# Substitutions in a minibinder against a nucleotide binding protein

Sequence of the target, a nucleotide binding protein: MTDPETDAPAADDGPVVVLLDVLPNGRPDDDRPQYRKSPVAYGLGTDAFRLYELTLDEEADVSVSHRLALDGPAVGRYREVSFDDLTRNAAAEIEYAVEDIVEGDEKRFVDFYNEAGPITLRLHQLNLLPGIGKQLRNKVLDERKRGPFESFEEVSERVTGLHHPREVLVERIVEEIHEEDLKYRRFVGYEE

Sequence of the starting binder: MNPDFQAFKEYTSGLQSKAAGIARLEALIARYEARRAKDPKGLSPKKESKLEAFKELLAELKQ

Computed backbone of the complex, before any changes:
């Protein structure tokens, strides 16, 4: 059946997160009796890189690095949180969660190199990446005119001097998650 | 002392269990080794230091 059909309410996938930390006994600073506490987890949204605190079903068998839909059966309640709300372990996991997201969706992030454009007359989106100045930016722009990059390997091969294009992207995404007050954000999106 | 080793020792001690720490380290090692093999320019020195720390800690946890 290929006909368009509108159901109300429409089923949305909801945010998918990568788990950063799992607290099976709930938050340490929750002084309620243990039988009143649900397991808690922290997660990083795979699309907009927003941070969440969520409760887990007690029978959920999940761990750090697993992916969950926030509207799925393993999750009770959830809310968006800031970087400062995270446990130390959740904060330390962000880099590896971002690496997992980038590796699992390489075309999306390689397309940043294909599609990045000017921000102002003097600033380009490529310059947001650590270690990419005027010369490397111009090399990326010149090379992509000859055809789009199809992988990070291709970026590093075609753009002399850009040795680790995946790593610099990950570093920028992590910076955007850490720094609430950055003037220009390319990867961290708005909550709905 | 490798500062990456100490940081990752603290990180893994905070995971749900020793088995979870071992599994997480094994996954990270496999990811970094696959990336090194695929990328003609290898891993950056920063990532090589992290990979060495992961392997040393994994060996410690499996004793």
């Amino acid at each position: 059946m290929t006909d368009p059909e509108t159901d109300a309410p429409a089923a949305d996938d909801g945010p998918v997160v990568v788990l950063l930390d799992v607290l099976p006994n709930g938050r340490p600073d929750d002084d309620r009796p243990q039988y009143r506490k649900s397991p808690v987890a922290y997660g990083l949204g795979t699309d907009a890189f927003r941070l969440y605190e969520l409760t887990l079903d007690e029978e959920a068998d999940v761990s750090v690095s697993h992916r969950l839909a926030l509207d799925g059966p393993a999750v009770g309640r959830y809310r968006e949180v800031s970087f400062d709300d995270l446990t130390r372990n959740a904060a330390a996991e962000i880099e590896y969660a971002v690496e997992d997201i980038v590796e699992g969706d390489e075309k999306r992030f390689v397309d940043f190199y294909n599609e990045a454009g000017p921000i102002t007359l003097r600033l380009h989106q490529l310059n947001l990446l650590p270690g990419i100045g005027k010369q490397l930016r111009n090399k990326v722009l010149d090379e992509r005119k000859r055809g789009p990059f199809e992988s990070f390997e291709e970026v590093s091969e075609r753009v002399t001097g850009l040795h680790h294009p995946r790593e610099v992207l990950v570093e920028r995404i992590v910076e955007e998650i850490h720094e609430e007050d950055l003037k220009y954000r390319r990867f961290v999106g708005y909550e709905e | 002392m490798n500062p990456d080793f100490q940081a990752f020792k603290e990180y893994t001690s905070g995971l749900q269990s020793k088995a979870a720490g071992i599994a997480r380290l094994e996954a990270l090692i496999a990811r970094y080794e696959a990336r090194r093999a695929k990328d003609p320019k290898g891993l950056s020195p920063k990532k090589e230091s992290k990979l060495e720390a992961f392997k040393e800690l994994l060996a410690e946890l499996k004793q």

All structures and binding effects described here are computational predictions, not measurements.

1. If Arg24Tyr is applied to the starting binder, predicted binding falls sharply. Arg24, in helix 2, forms a salt bridge with target Glu93, which a neutral tyrosine cannot reproduce. The variant cannot be placed reliably on the target, so its contacts are unknown. The starting design remains the baseline.

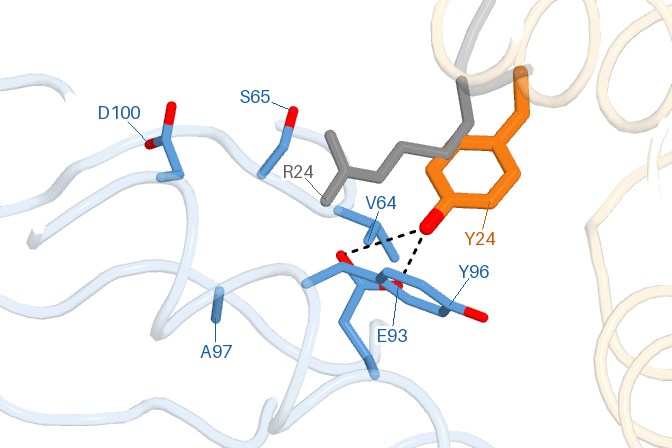
Arg24Tyr, with the old side chain in gray, the new one in orange, and target residues including Val64, Glu93 and Tyr96 in blue. These views use one predicted model apiece and draw its polar contacts as dashes; a bond that most other predictions lack is treated as absent in the text.

2. Phe8Met, when placed in the baseline, shifts predicted binding favorably by a large margin. In helix 1, Phe8 rests against target Tyr96, whereas the flexible methionine only grazes it. Binder Gly14 also loses its backbone hydrogen bond to target Asn89, and binder Asp39 approaches the like-charged target Glu153. These contacts do not explain the gain. Met8 is carried forward.

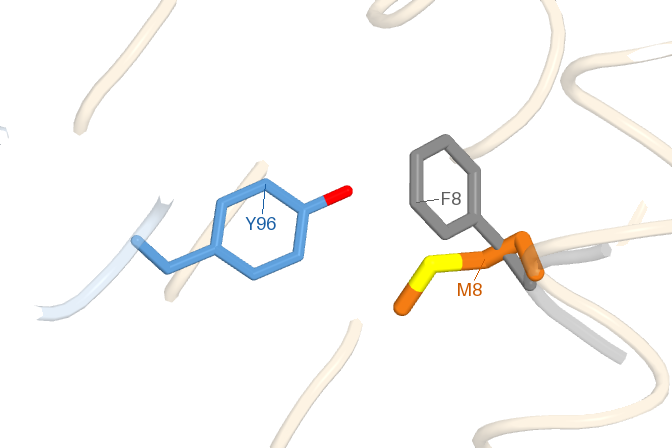
Phe8Met beside target Tyr96.

3. Leu28Tyr is predicted to be strongly unfavorable for binding. This helix 2 position stays against target Tyr96, and the tyrosine adds a hydrogen bond to target Glu93. However, binder Tyr11 loses its backbone hydrogen bond to target Asn89, and binder Arg31 its salt bridge with target Glu99. The larger ring may disturb the surrounding fit by more than its new bond repays.

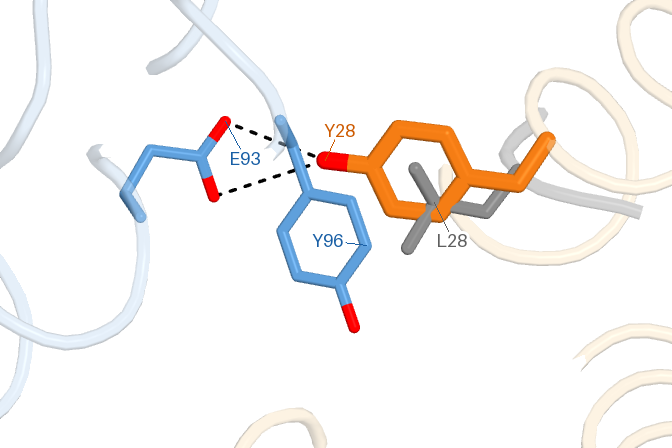
Leu28Tyr with target Glu93 and Tyr96.

4. The model suggests that Arg35Glu/Lys46Asn/Phe54Leu leaves affinity far lower than before. In the baseline, Arg35 of helix 2 pairs with target Glu99 and Glu103 while lying near target Arg166. In helix 3, Lys46 pairs with target Glu171 and Phe54 lies against target Tyr96. The variant has no dependable modelled complex. Lost salt bridges and lost aromatic packing are both plausible causes, and they cannot be separated.

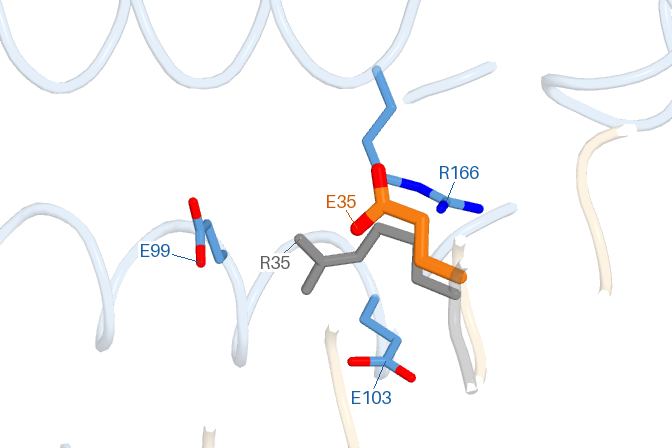
Arg35Glu with target Glu99, Glu103 and Arg166.

5. Lys47Glu is a loss for predicted binding. Lys47, in helix 3, forms salt bridges with target Glu95 and Glu99. Glutamate pairs with target Arg166 instead, but sits close to the negatively charged target Glu167, which also loses a backbone hydrogen bond with binder Ser44. The new pairing appears not to make up for those the lysine supplies.

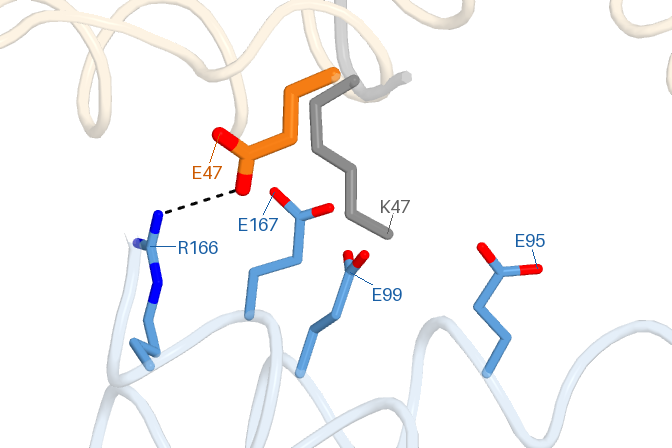
Lys47Glu with target Glu95, Glu99, Arg166 and Glu167.

6. If Ser44Leu is applied to the binder, binding is expected to drop steeply. Ser44, in the loop between helices 2 and 3, touches target His164 and hydrogen-bonds to target Glu167 through both backbone and side chain. Leucine contacts both residues but makes neither bond, suggesting that nonpolar bulk is a poor replacement for a small hydroxyl group beside this carboxylate.

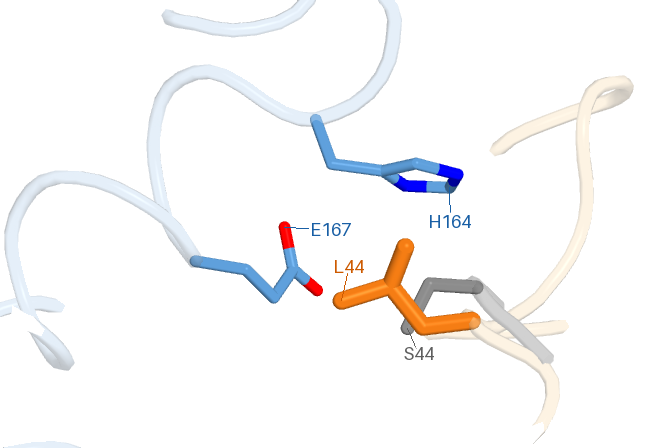
Ser44Leu with target His164 and Glu167.

7. Lys41Ala, when placed in the baseline, leaves predicted binding about where it was. The loop residue Lys41 hydrogen-bonds to the backbone of target Ser156 and touches target His163, and alanine keeps only the histidine contact. Elsewhere, binder Asp39 gains a salt bridge with target Arg166, while binder Glu10 and Arg31 lose theirs with target Arg88 and Glu99, respectively. The long side chain seems dispensable, but the baseline keeps Lys41.

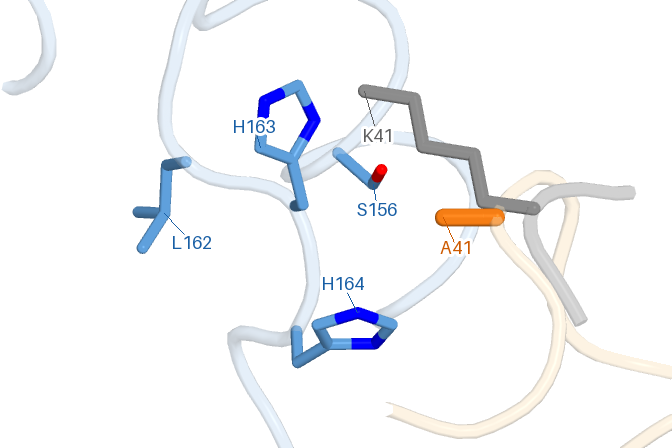
Lys41Ala with target Ser156, Leu162, His163 and His164.

8. Lys47Asp is computed to be unfavorable for binding. Like glutamate, the shorter aspartate trades the salt bridges with target Glu95 and Glu99 for one with target Arg166, and it lies near the like charges of target Glu99 and Glu167. The similar outcome for both acids points to charge more than to side-chain length.

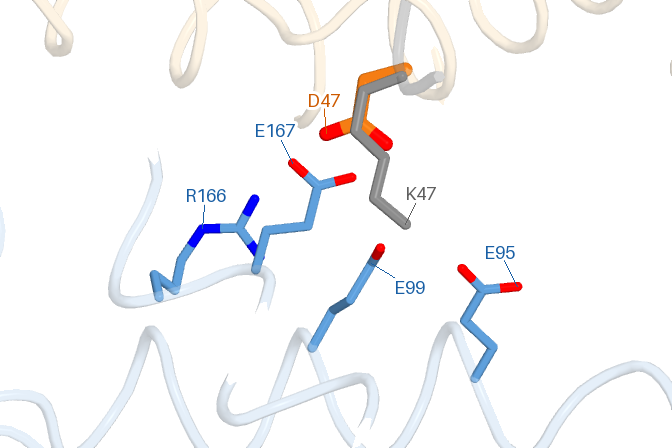
Lys47Asp with target Glu95, Glu99, Arg166 and Glu167.

9. The model suggests that Leu28Phe/Lys38Tyr/Leu43Glu leaves affinity much lower than before. In the baseline, Leu28 meets target Tyr96, Lys38 in helix 2 pairs with target Glu106, and the loop residue Leu43 brushes target His164 and Glu167. The variant's placement is too uncertain to assign contacts. Added bulk at position 28, a missing salt bridge at 38 and an acid near target Glu167 could each contribute.

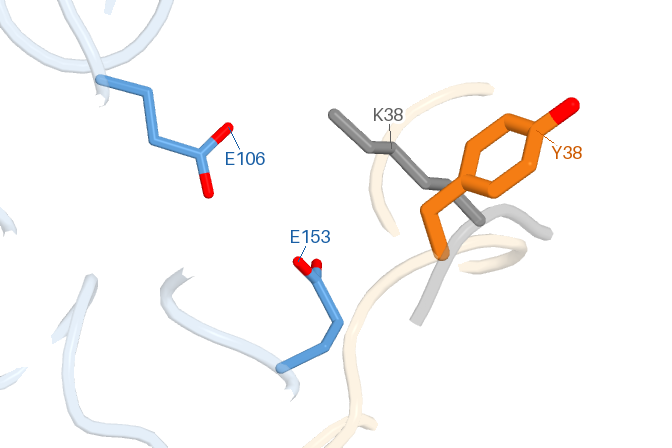
Lys38Tyr, laid onto the baseline's pose, with target Glu106 and Glu153.

10. Arg35Asn is a gain for predicted binding. Arg35 forms salt bridges with target Glu99 and Glu103 but brings positive charge close to target Arg166. Asparagine hydrogen-bonds to that Glu103 and rests against Arg166, while binder Asp39 no longer sits close to target Glu153. Relief of repulsion, with a polar contact retained, probably outweighs the lost salt bridges. Asn35 joins Met8 in the baseline.

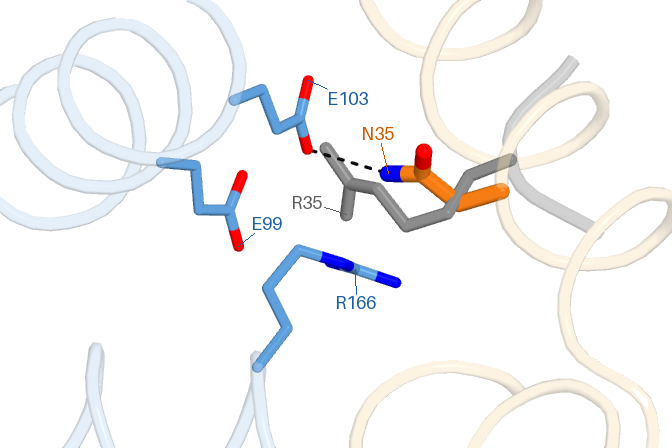
Arg35Asn with target Glu99, Glu103 and Arg166.

11. If Arg24Tyr is applied to this updated baseline, predicted binding goes down, though by less than in trial 1. Here the tyrosine can be placed: it lies against target Val64 and Glu93 and hydrogen-bonds to the latter. Binder Tyr11 loses its backbone hydrogen bond to target Asn89. In this setting, the added packing apparently does not compensate for the arginine's salt bridge.

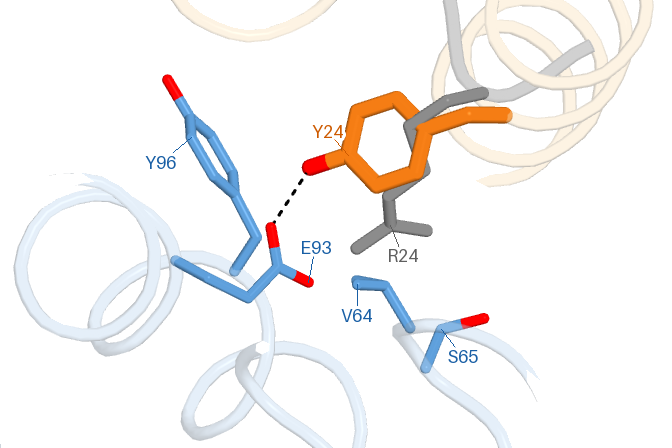
Arg24Tyr with target Val64, Ser65, Glu93 and Tyr96.

12. Lys47Glu, when placed in the baseline that now carries Asn35, again shifts predicted binding unfavorably. As in trial 5, salt bridges with target Glu95 and Glu99 give way to one with target Arg166, and binder Ser44 loses its backbone hydrogen bond to target Glu167. The cost thus appears with either arginine or asparagine at binder position 35.

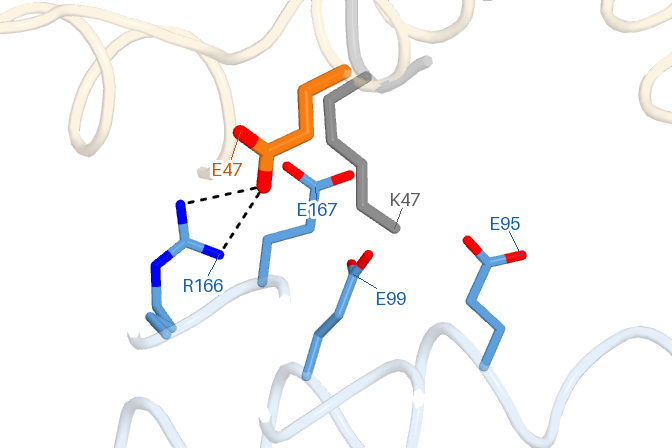
Lys47Glu among target Glu95, Glu99, Arg166 and Glu167.

13. Gln16Arg/Leu28Phe/Ser44Arg is predicted to be highly unfavorable for binding. Loop position 16 moves its glancing contact from target Val22 and Pro24 to target Val62, and Phe28 stays against target Tyr96. Arg44 replaces the serine's hydrogen bonds with salt bridges to target Glu167 and Glu171. Binder Tyr11 and Lys41 lose hydrogen bonds to target Asn89 and Ser156, respectively. Trials 3 and 6 make bulk at positions 28 and 44 suspect, but neither is isolated here.

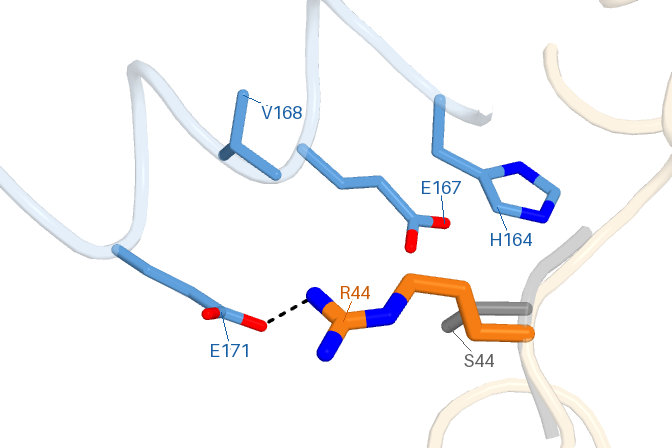
Ser44Arg with target His164, Glu167, Val168 and Glu171.

14. The model suggests that Tyr11His/Arg24Tyr/Lys47Glu leaves affinity higher than before. In helix 1, His11 keeps the tyrosine's hydrogen bond to target Glu93 and extends its packing to target Asn89 and Ala92. The backbone hydrogen bond to Asn89 passes from binder position 11 to Gly14. Tyr24 again meets target Val64 and Glu93, and Glu47 pairs with target Arg166. Binder Met8 settles against target Tyr96, and binder Lys38 pairs with target Glu106. Because Arg24Tyr and Lys47Glu each weaken predicted binding on this same baseline, His11 is a plausible source of the gain, but it is never tested alone and the effect may require the combination. All three substitutions are carried forward.

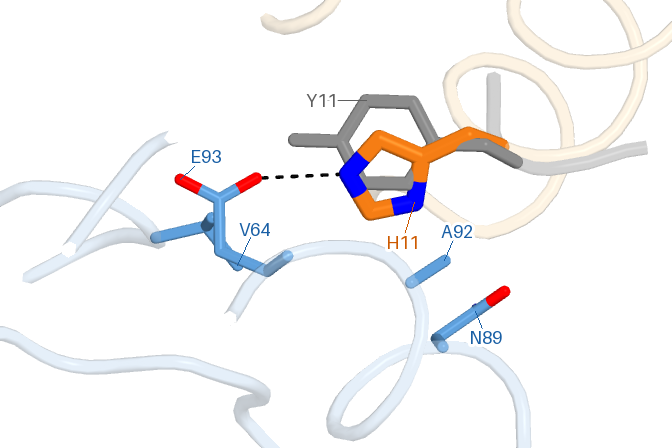
Tyr11His with target Val64, Asn89, Ala92 and Glu93.

15. Tyr32His/Lys41Thr/Ser44Lys is a large loss for predicted binding. In helix 2, His32 retains the hydrogen bond to target Glu99 but not the tyrosine's packing. Thr41 touches target His163 without the lysine's hydrogen bonds to it and to target Ser156. Lys44 exchanges a hydrogen bond to target Glu167 for a salt bridge with target Glu171. The result fits a preference for Ser44, although the other substitutions may share responsibility.

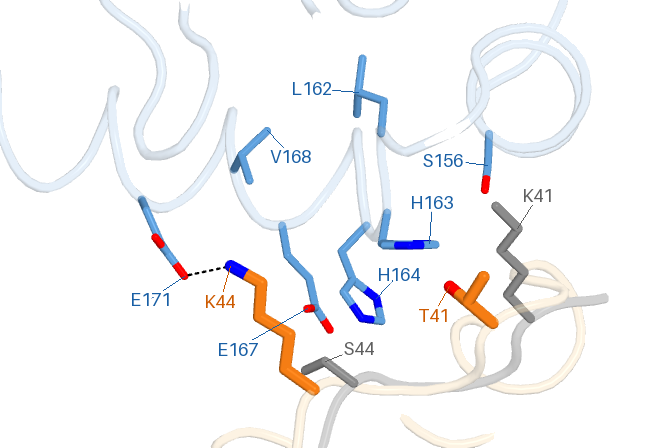
Ser44Lys and Lys41Thr with target residues including Ser156, His163, His164, Glu167 and Glu171.

16. If Asn35Pro is applied to the binder, binding is expected to decrease. Proline touches target Glu103 but cannot donate the asparagine's hydrogen bond. One turn away, binder Arg31 gains a salt bridge with target Asp100 but loses its links to target Glu99 and the backbone of target Tyr96. Proline's tendency to distort helices may add to the cost of the missing bond.

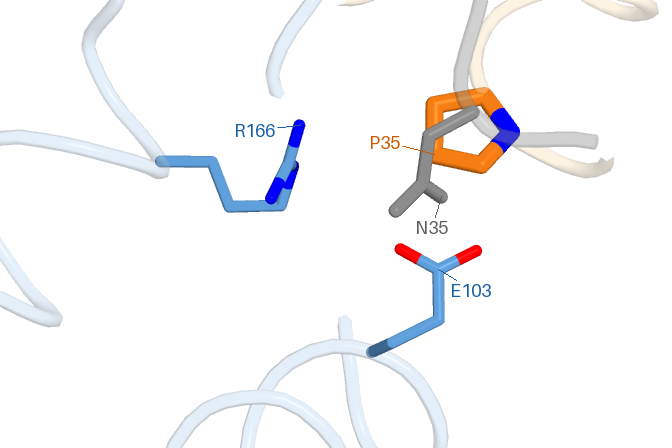
Asn35Pro with target Glu103 and Arg166.

17. Glu47Met, when placed in the baseline, leaves predicted binding essentially unchanged. Methionine stays against target Glu167, shedding both the salt bridge with target Arg166 and the like-charge approaches to target Glu99 and Glu167. Binder Ser44 regains its backbone hydrogen bond to target Glu167, while binder Lys46 loses its pairing with target Glu171. These effects seem to cancel, and Glu47 is retained.

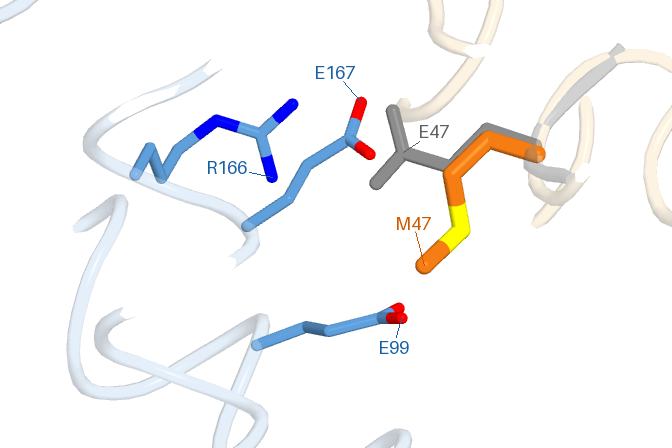
Glu47Met with target Glu99, Arg166 and Glu167.

18. Arg31Ile is predicted to be very unfavorable for binding. From helix 2, Arg31 pairs with target Glu99 and Glu103, lies against target Asp100 and hydrogen-bonds to the backbone of target Tyr96. No trustworthy arrangement emerges for the variant. A short hydrocarbon side chain offers this acidic patch neither charge nor hydrogen bonds, which probably accounts for the loss.

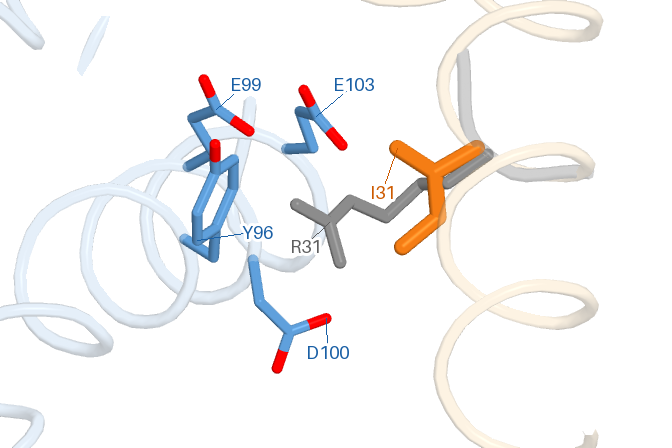
Arg31Ile, laid onto the baseline's pose, with target Tyr96, Glu99, Asp100 and Glu103.

The best design is that of trial 14, which carries Phe8Met/Tyr11His/Arg24Tyr/Arg35Asn/Lys47Glu. Its interface is modelled with confidence, and its predicted binding is far better than that of the starting binder.

Final sequence: MNPDFQAMKEHTSGLQSKAAGIAYLEALIARYEANRAKDPKGLSPKEESKLEAFKELLAELKQ

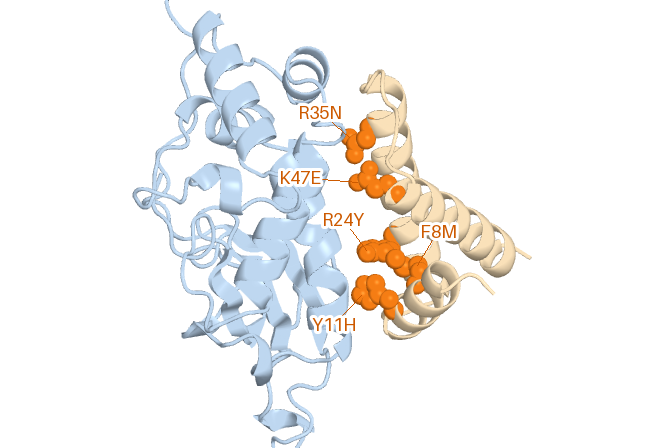
The whole final complex, with the target in pale blue, the binder in pale orange, and the side chains that differ from the start as orange spheres.

The predictions favor a binder that covers target Tyr96 with nonpolar side chains and meets the surrounding acids with basic or hydrogen-bonding groups. Binder Met8, Leu28 and Phe54 provide the cover. Methionine is much preferred to phenylalanine at position 8, and every variant with an aromatic ring at 28 fares far worse. The target's Glu99 and Glu103 are best served by a long, basic side chain at binder position 31, supported by Tyr32. Position 35, which also faces target Arg166, favors the neutral, polar asparagine over arginine or proline.

Near target Asn89 and Glu93, the predictions favor binder His11 with Tyr24, a pairing seen only alongside Glu47; with Tyr11 in place, Arg24 is preferred. Near target His164 and Glu167, they favor the small, hydrogen-bonding Ser44 in the binder's loop, whereas position 41 tolerates alanine. At binder position 47, lysine outperforms either acid in single substitutions, and methionine roughly matches glutamate, so the final Glu47 is not an evident requirement. The changes to avoid are added bulk at 28 or 44, removal of Arg31 and proline at 35, and a new salt bridge or hydrogen bond does not by itself ensure stronger predicted binding.